Scientist: The target is the nucleotide modification associated domain-containing protein from unclassified Caudoviricetes.

Its sequence: MTKQSEQFYELLDKMRQVHDNKRHDYASVDDVFANFRTSEMAGIPAWKGVALRISDKFSRLMSFCKQGELKVQDESIGDTLIDMANYAIICHILFYEMRNKQMNAHKDDITEKFLNAQGDNNDR

The starting minibinder: DDDIDSASLREILRNMVRETEENFPQINNSEEAKKEFDALRAAVDGDASDDELMDAFVLFALALGSPEALEALRKAQ

All structures and binding effects discussed here are computed predictions, not measurements.

The first trial makes two swaps in the binder, I4L and N23Y. What happens?

Colleague: Predicted affinity falls. Binder position 4, in a loop, has no steady target contact either way. In helix 1, N23 rests against the target's M62 and K66, and the bigger tyrosine also reaches C65. But the pose shifts: the binder's Q26 and I27 gain contacts while its F24 loses the target's M62 and C65. That trade may be the cost, though neither swap is tested alone.

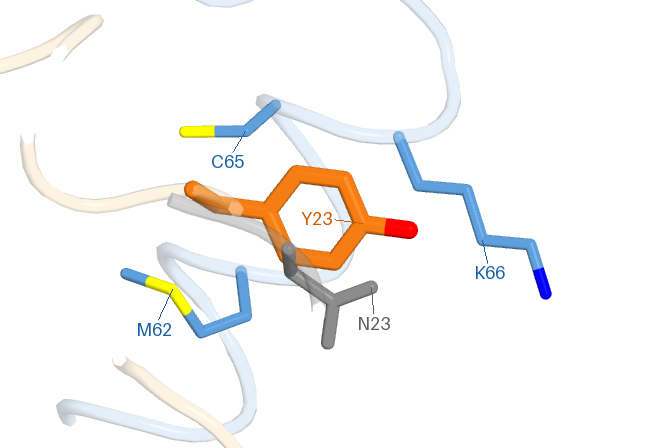
N23Y beside target M62, C65 and K66, with the old side chain in gray, the new one in orange and target residues in blue. Here and below, any dashes link polar atoms that lie close in one sampled model; only those that persist from model to model count as bonds in the text.

Scientist: Back on the starting design, what about Q26F with M54G?

Colleague: Computed binding goes down sharply, and no reliable complex is predicted. The binder's Q26 has no steady contact to lose, whereas its M54, in helix 4, lies against target C91, H92 and F95. Glycine removes that side chain and tends to destabilize helices, so M54G is the likelier cause, but Q26F could contribute.

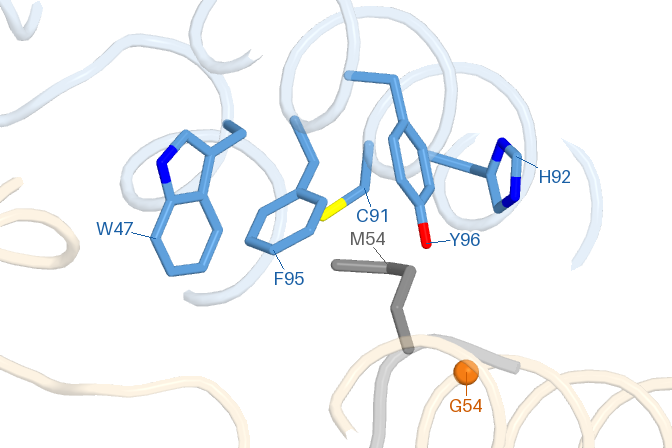
M54G laid onto the earlier design's pose, with target W47, C91, H92, F95 and Y96.

Scientist: How do I4T and T20L fare together?

Colleague: That variant is expected to be a much weaker binder, with no dependable placement on the target. In the starting binder, I4 makes no lasting contact and T20, in helix 1, only grazes target F58 and M62. Leucine might crowd that spot, but these sparse contacts don't explain so large a loss.

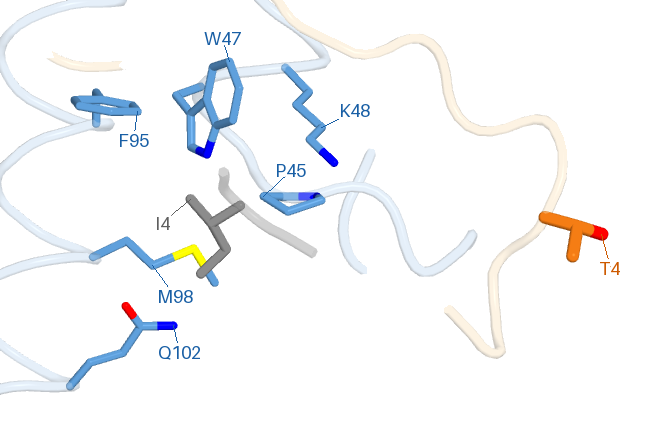
I4T laid onto the earlier design's pose, with target residues including W47, K48 and F95.

Scientist: What does L73V do?

Colleague: It lowers predicted affinity. The binder's L73, in helix 5, sits against target L81, while valine only brushes target I77. Binder I12 also loses its contact with target L52. Valine is still hydrophobic, but it is probably too short to span this gap.

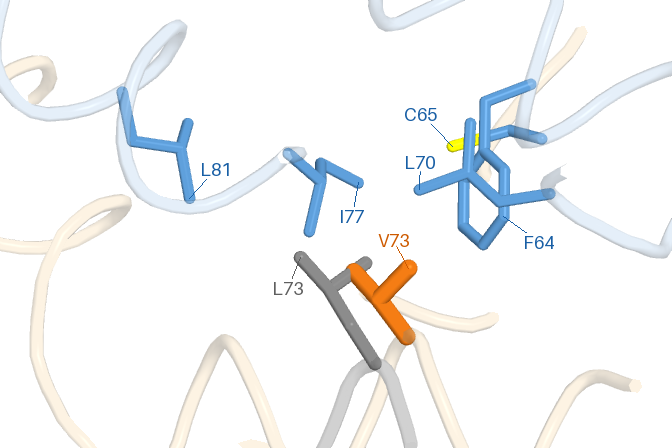
L73V near target F64, C65, L70, I77 and L81.

Scientist: And if L73V is paired with F60T?

Colleague: Predicted affinity falls steeply, and the pose becomes uncertain. The binder's F60, in helix 4, normally meets target F58, one aromatic ring against another. Small, polar threonine cannot supply that surface. Since L73V alone costs less, F60T appears to add to the damage.

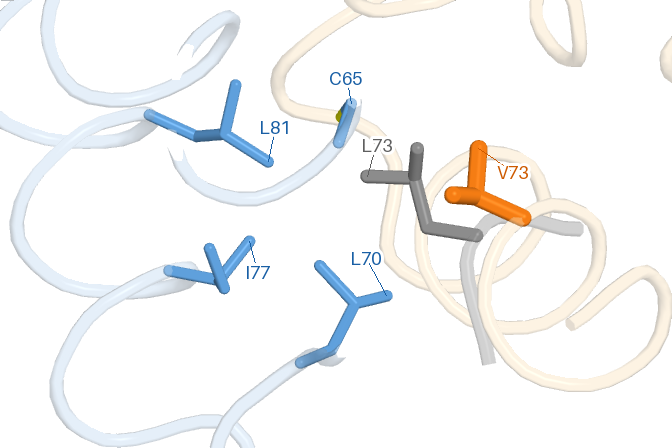
L73V laid onto the earlier design's pose, with target C65, L70, I77 and L81.

Scientist: What comes of F24L?

Colleague: A large drop in computed binding, with no trustworthy bound structure. From a binder loop, F24 lies against the target's sulfur-containing M62 and C65. Aromatic rings pair well with sulfur, and leucine may lack the reach and flat face for that job. The starting design remains the best design so far.

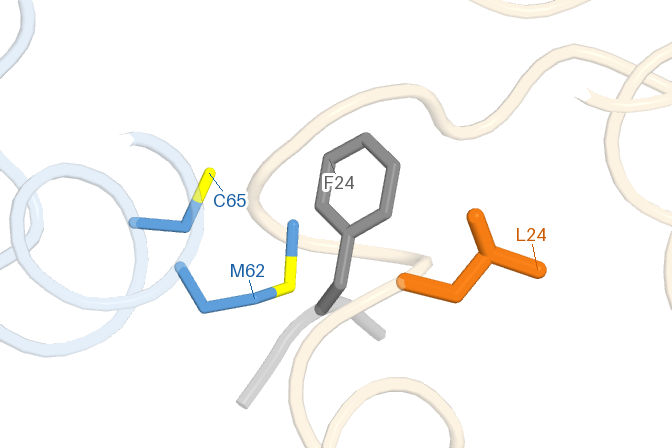
F24L laid onto the earlier design's pose, with target M62 and C65.

Scientist: How about D5A?

Colleague: Predicted affinity rises, making this the best design so far. In the binder's opening loop, D5 has no steady contact, while A5 forms a backbone hydrogen bond to target K48. Removing a charge from this acidic stretch may let the main chain settle closer. Elsewhere, binder L64 moves from target F58 to L81, and binder R74 loses its salt bridge with target D74, so that pair seems dispensable.

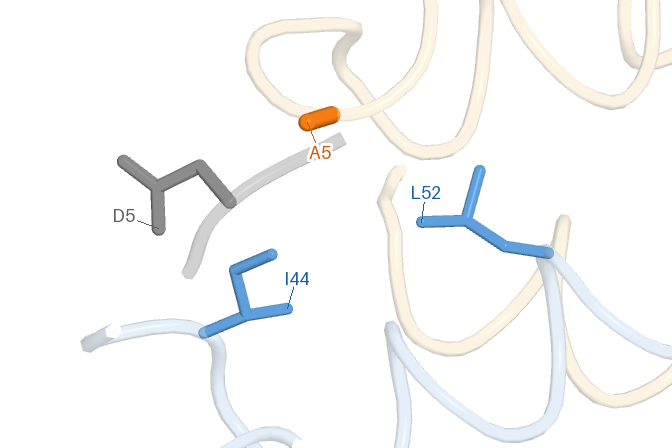
D5A with the old binder laid onto the new pose, near target I44 and L52.

Scientist: With D5A carried forward, what does E19Q do?

Colleague: Computed binding goes down. In helix 1, the binder's E19 hydrogen-bonds to target S59 and lies against both S59 and M62. Glutamine keeps the S59 interactions but loses M62, and several contacts in the binder's last two helices and tail rearrange. The side chains are similar in size, so the charge may matter, perhaps by making a better hydrogen-bond acceptor.

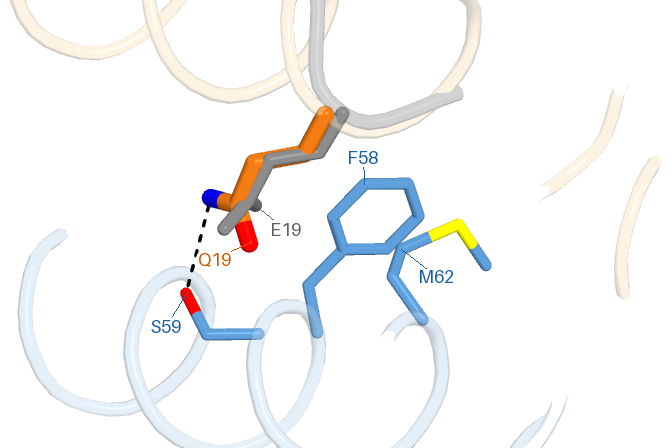
E19Q beside target F58, S59 and M62.

Scientist: What is the result of F60L?

Colleague: The design is expected to be a far weaker binder, and it cannot be placed on the target with confidence. This swap isolates the binder ring that meets target F58. Leucine keeps the hydrophobic character, so together with the threonine trial it suggests that the ring's size and shape are what count.

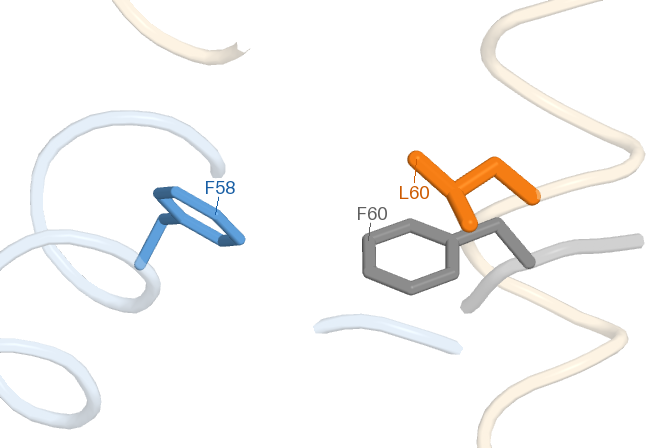
F60L beside target F58.

Scientist: What about I4K together with G65A?

Colleague: Computed binding goes up, and both swaps join the best design so far. Binder I4, which in the D5A design touches target L52, becomes a lysine that forms a salt bridge with target D56. In helix 4, G65 only skims target L11, L81 and I82, while alanine's methyl group settles against L81 and I82. Alanine also favors a helix more than glycine does. Either swap, or both, could account for the gain.

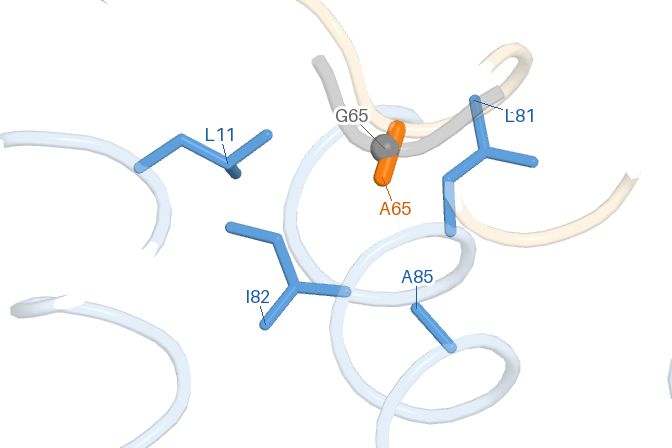
G65A among target L11, L81, I82 and A85.

Scientist: On that design, how does L62I fare?

Colleague: It is expected to be a stronger binder and becomes the best design so far. The binder's L62, in helix 4, rests on target M15, whereas isoleucine only lightly touches F8, L11, M15, A85 and I89, which hardly explains the gain. Elsewhere, binder L64, L70 and L73 pick up target F58, I77 and L61 respectively, although L64 leaves target L81 and binder F24 leaves target C65. The different branching may help helices 4 and 5 seat better.

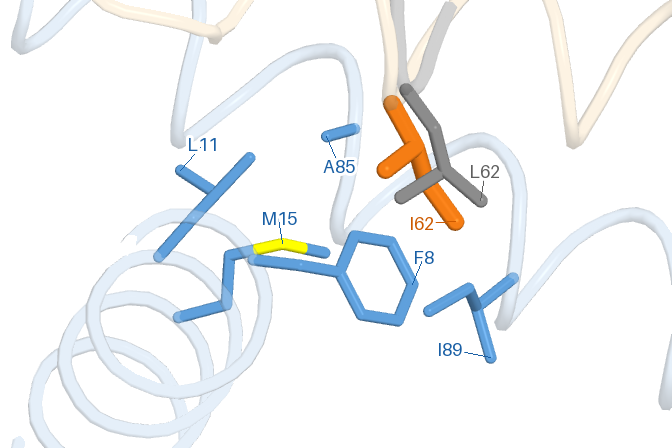
L62I among target F8, L11, M15, A85 and I89.

Scientist: Keeping L62I, what does A7M change?

Colleague: Predicted affinity stays about level, so the swap is not kept. This binder loop residue hydrogen-bonds to target K48 through its backbone, which methionine does just as alanine does. Binder K4 gains a contact with target L52, without evident benefit.

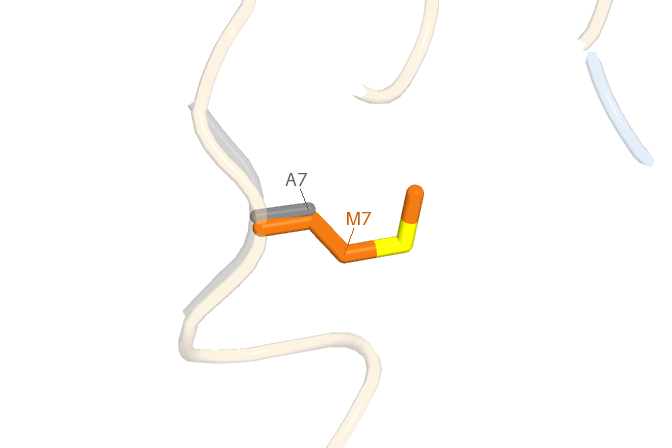
A7M, with no target residue close enough to be drawn.

Scientist: And N15D?

Colleague: Computed binding is essentially unchanged, and N15 stays. Neither residue at this position in the binder's helix 1 makes steady contact with the target, so the added negative charge presumably has little to attract or repel.

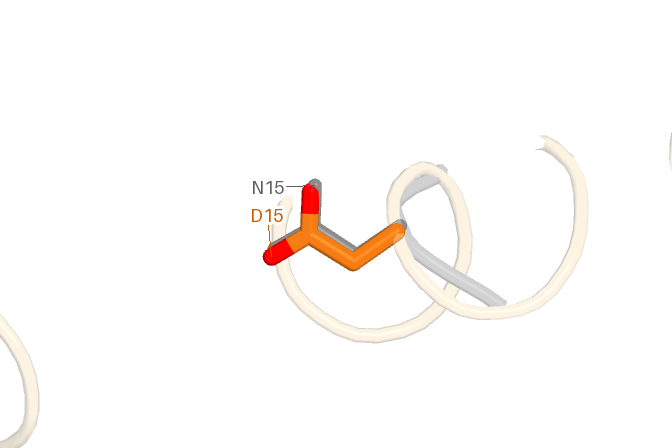
N15D, with no target residue near enough to show.

Scientist: What happens with F57Y?

Colleague: Predicted affinity falls. Either ring, projecting from the binder's helix 4, lies against target I54 and A88, so the contacts alone don't show why. A plausible reason is that tyrosine brings a hydroxyl into a nonpolar spot, where it gives up water without gaining a partner.

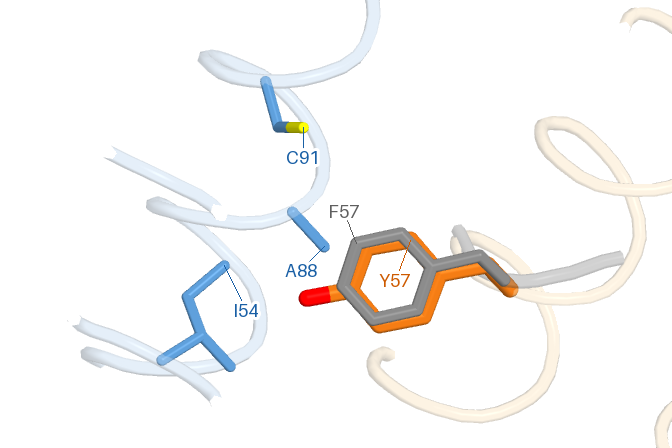
F57Y beside target I54, A88 and C91.

Scientist: How does D51Y compare with the best design so far?

Colleague: It is expected to bind about equally well, and is not carried forward. In helix 4, the binder's D51 touches and hydrogen-bonds to target Y96 and forms a salt bridge with R99. Tyrosine gives up those polar bonds and lies against target F95, Y96 and R99. The broader packing seems to make up for them.

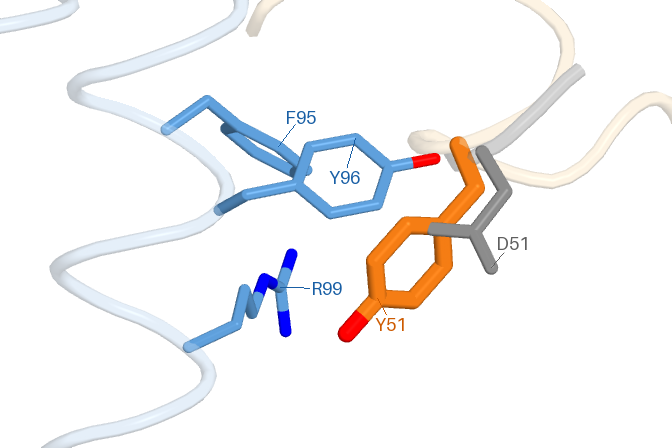
D51Y beside target F95, Y96 and R99.

Scientist: What about S6E with L70G?

Colleague: Computed binding hardly moves, and neither swap is kept. Binder position 6, in the opening loop, only grazes target K48 as serine or glutamate. The binder's L70, in helix 5, covers target I77, G78 and L81, while glycine just brushes L81. Binder R74 now reaches target I77 and may compensate, though the two swaps could also be offsetting each other.

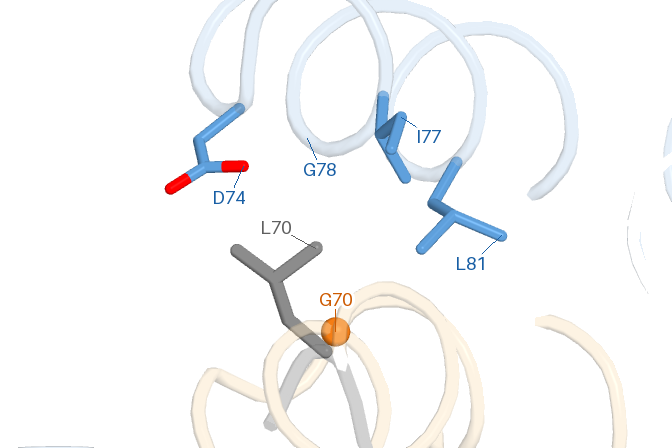
L70G near target D74, I77, G78 and L81.

Scientist: What does I62K do?

Colleague: The variant is expected to be a weaker binder. Lysine lies against target F8 and L11, where the binder's isoleucine makes only light contacts across the patch. The patch is hydrophobic, however, and the cost of bringing a charge into it probably outweighs the closer packing.

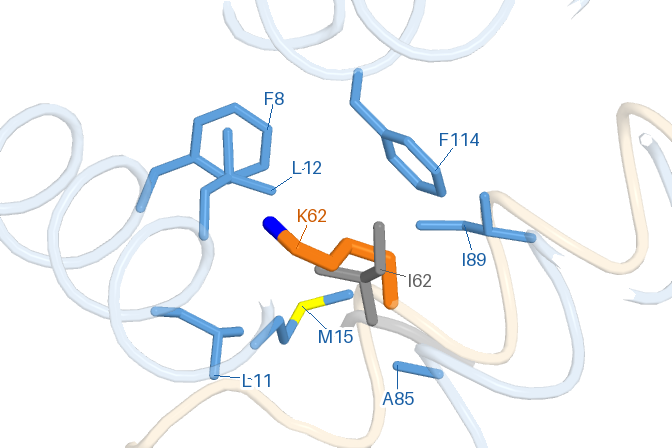
I62K among target residues including F8, L11, M15 and I89.

Scientist: Which design comes out best overall?

Colleague: The one carrying I4K, D5A, L62I and G65A. Its predicted affinity is far above that of the start, and its interface is modelled with confidence.

Its sequence: DDDKASASLREILRNMVRETEENFPQINNSEEAKKEFDALRAAVDGDASDDELMDAFVLFAIALASPEALEALRKAQ

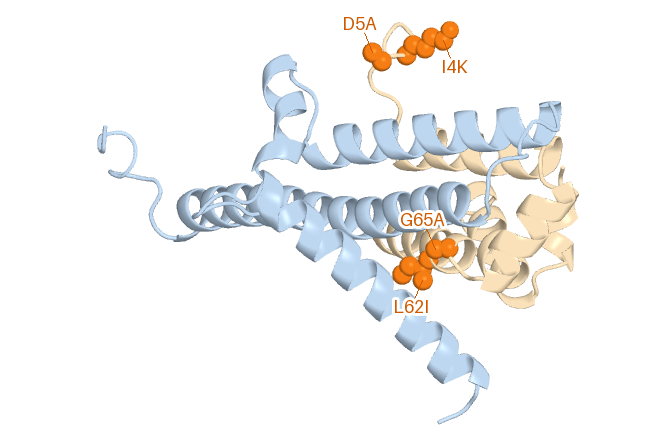
The final complex, with the target in pale blue, the binder in pale orange and the side chains that differ from the start as orange spheres.

Scientist: So what does this target want from a binder?

Colleague: The predictions favor a closely fitted hydrophobic face built around the binder's helix 4. They favor phenylalanine at binder position 60 against target F58, at 57 against target I54 and A88, and at loop position 24 against target M62. Binder position 73 does better with leucine than valine near target L81. Methionine at 54, against target C91, H92 and F95, also looks important, though the evidence comes from a paired swap. At binder position 62, isoleucine is preferred to leucine or lysine, and alanine fits at 65 against target L11, L81 and I82, although its effect cannot be separated from that of I4K.

Among the polar contacts, the predictions favor glutamate over glutamine at binder position 19, facing target S59, and alanine over aspartate at 5, in a loop whose backbone reaches target K48. Binder positions 7, 15 and 51 tolerate the swaps tried, as do 6 and 70 when changed together.

To preserve predicted affinity, avoid replacing the binder's interface rings with smaller side chains, shortening its L73, adding a hydroxyl at 57 or putting a charge at 62.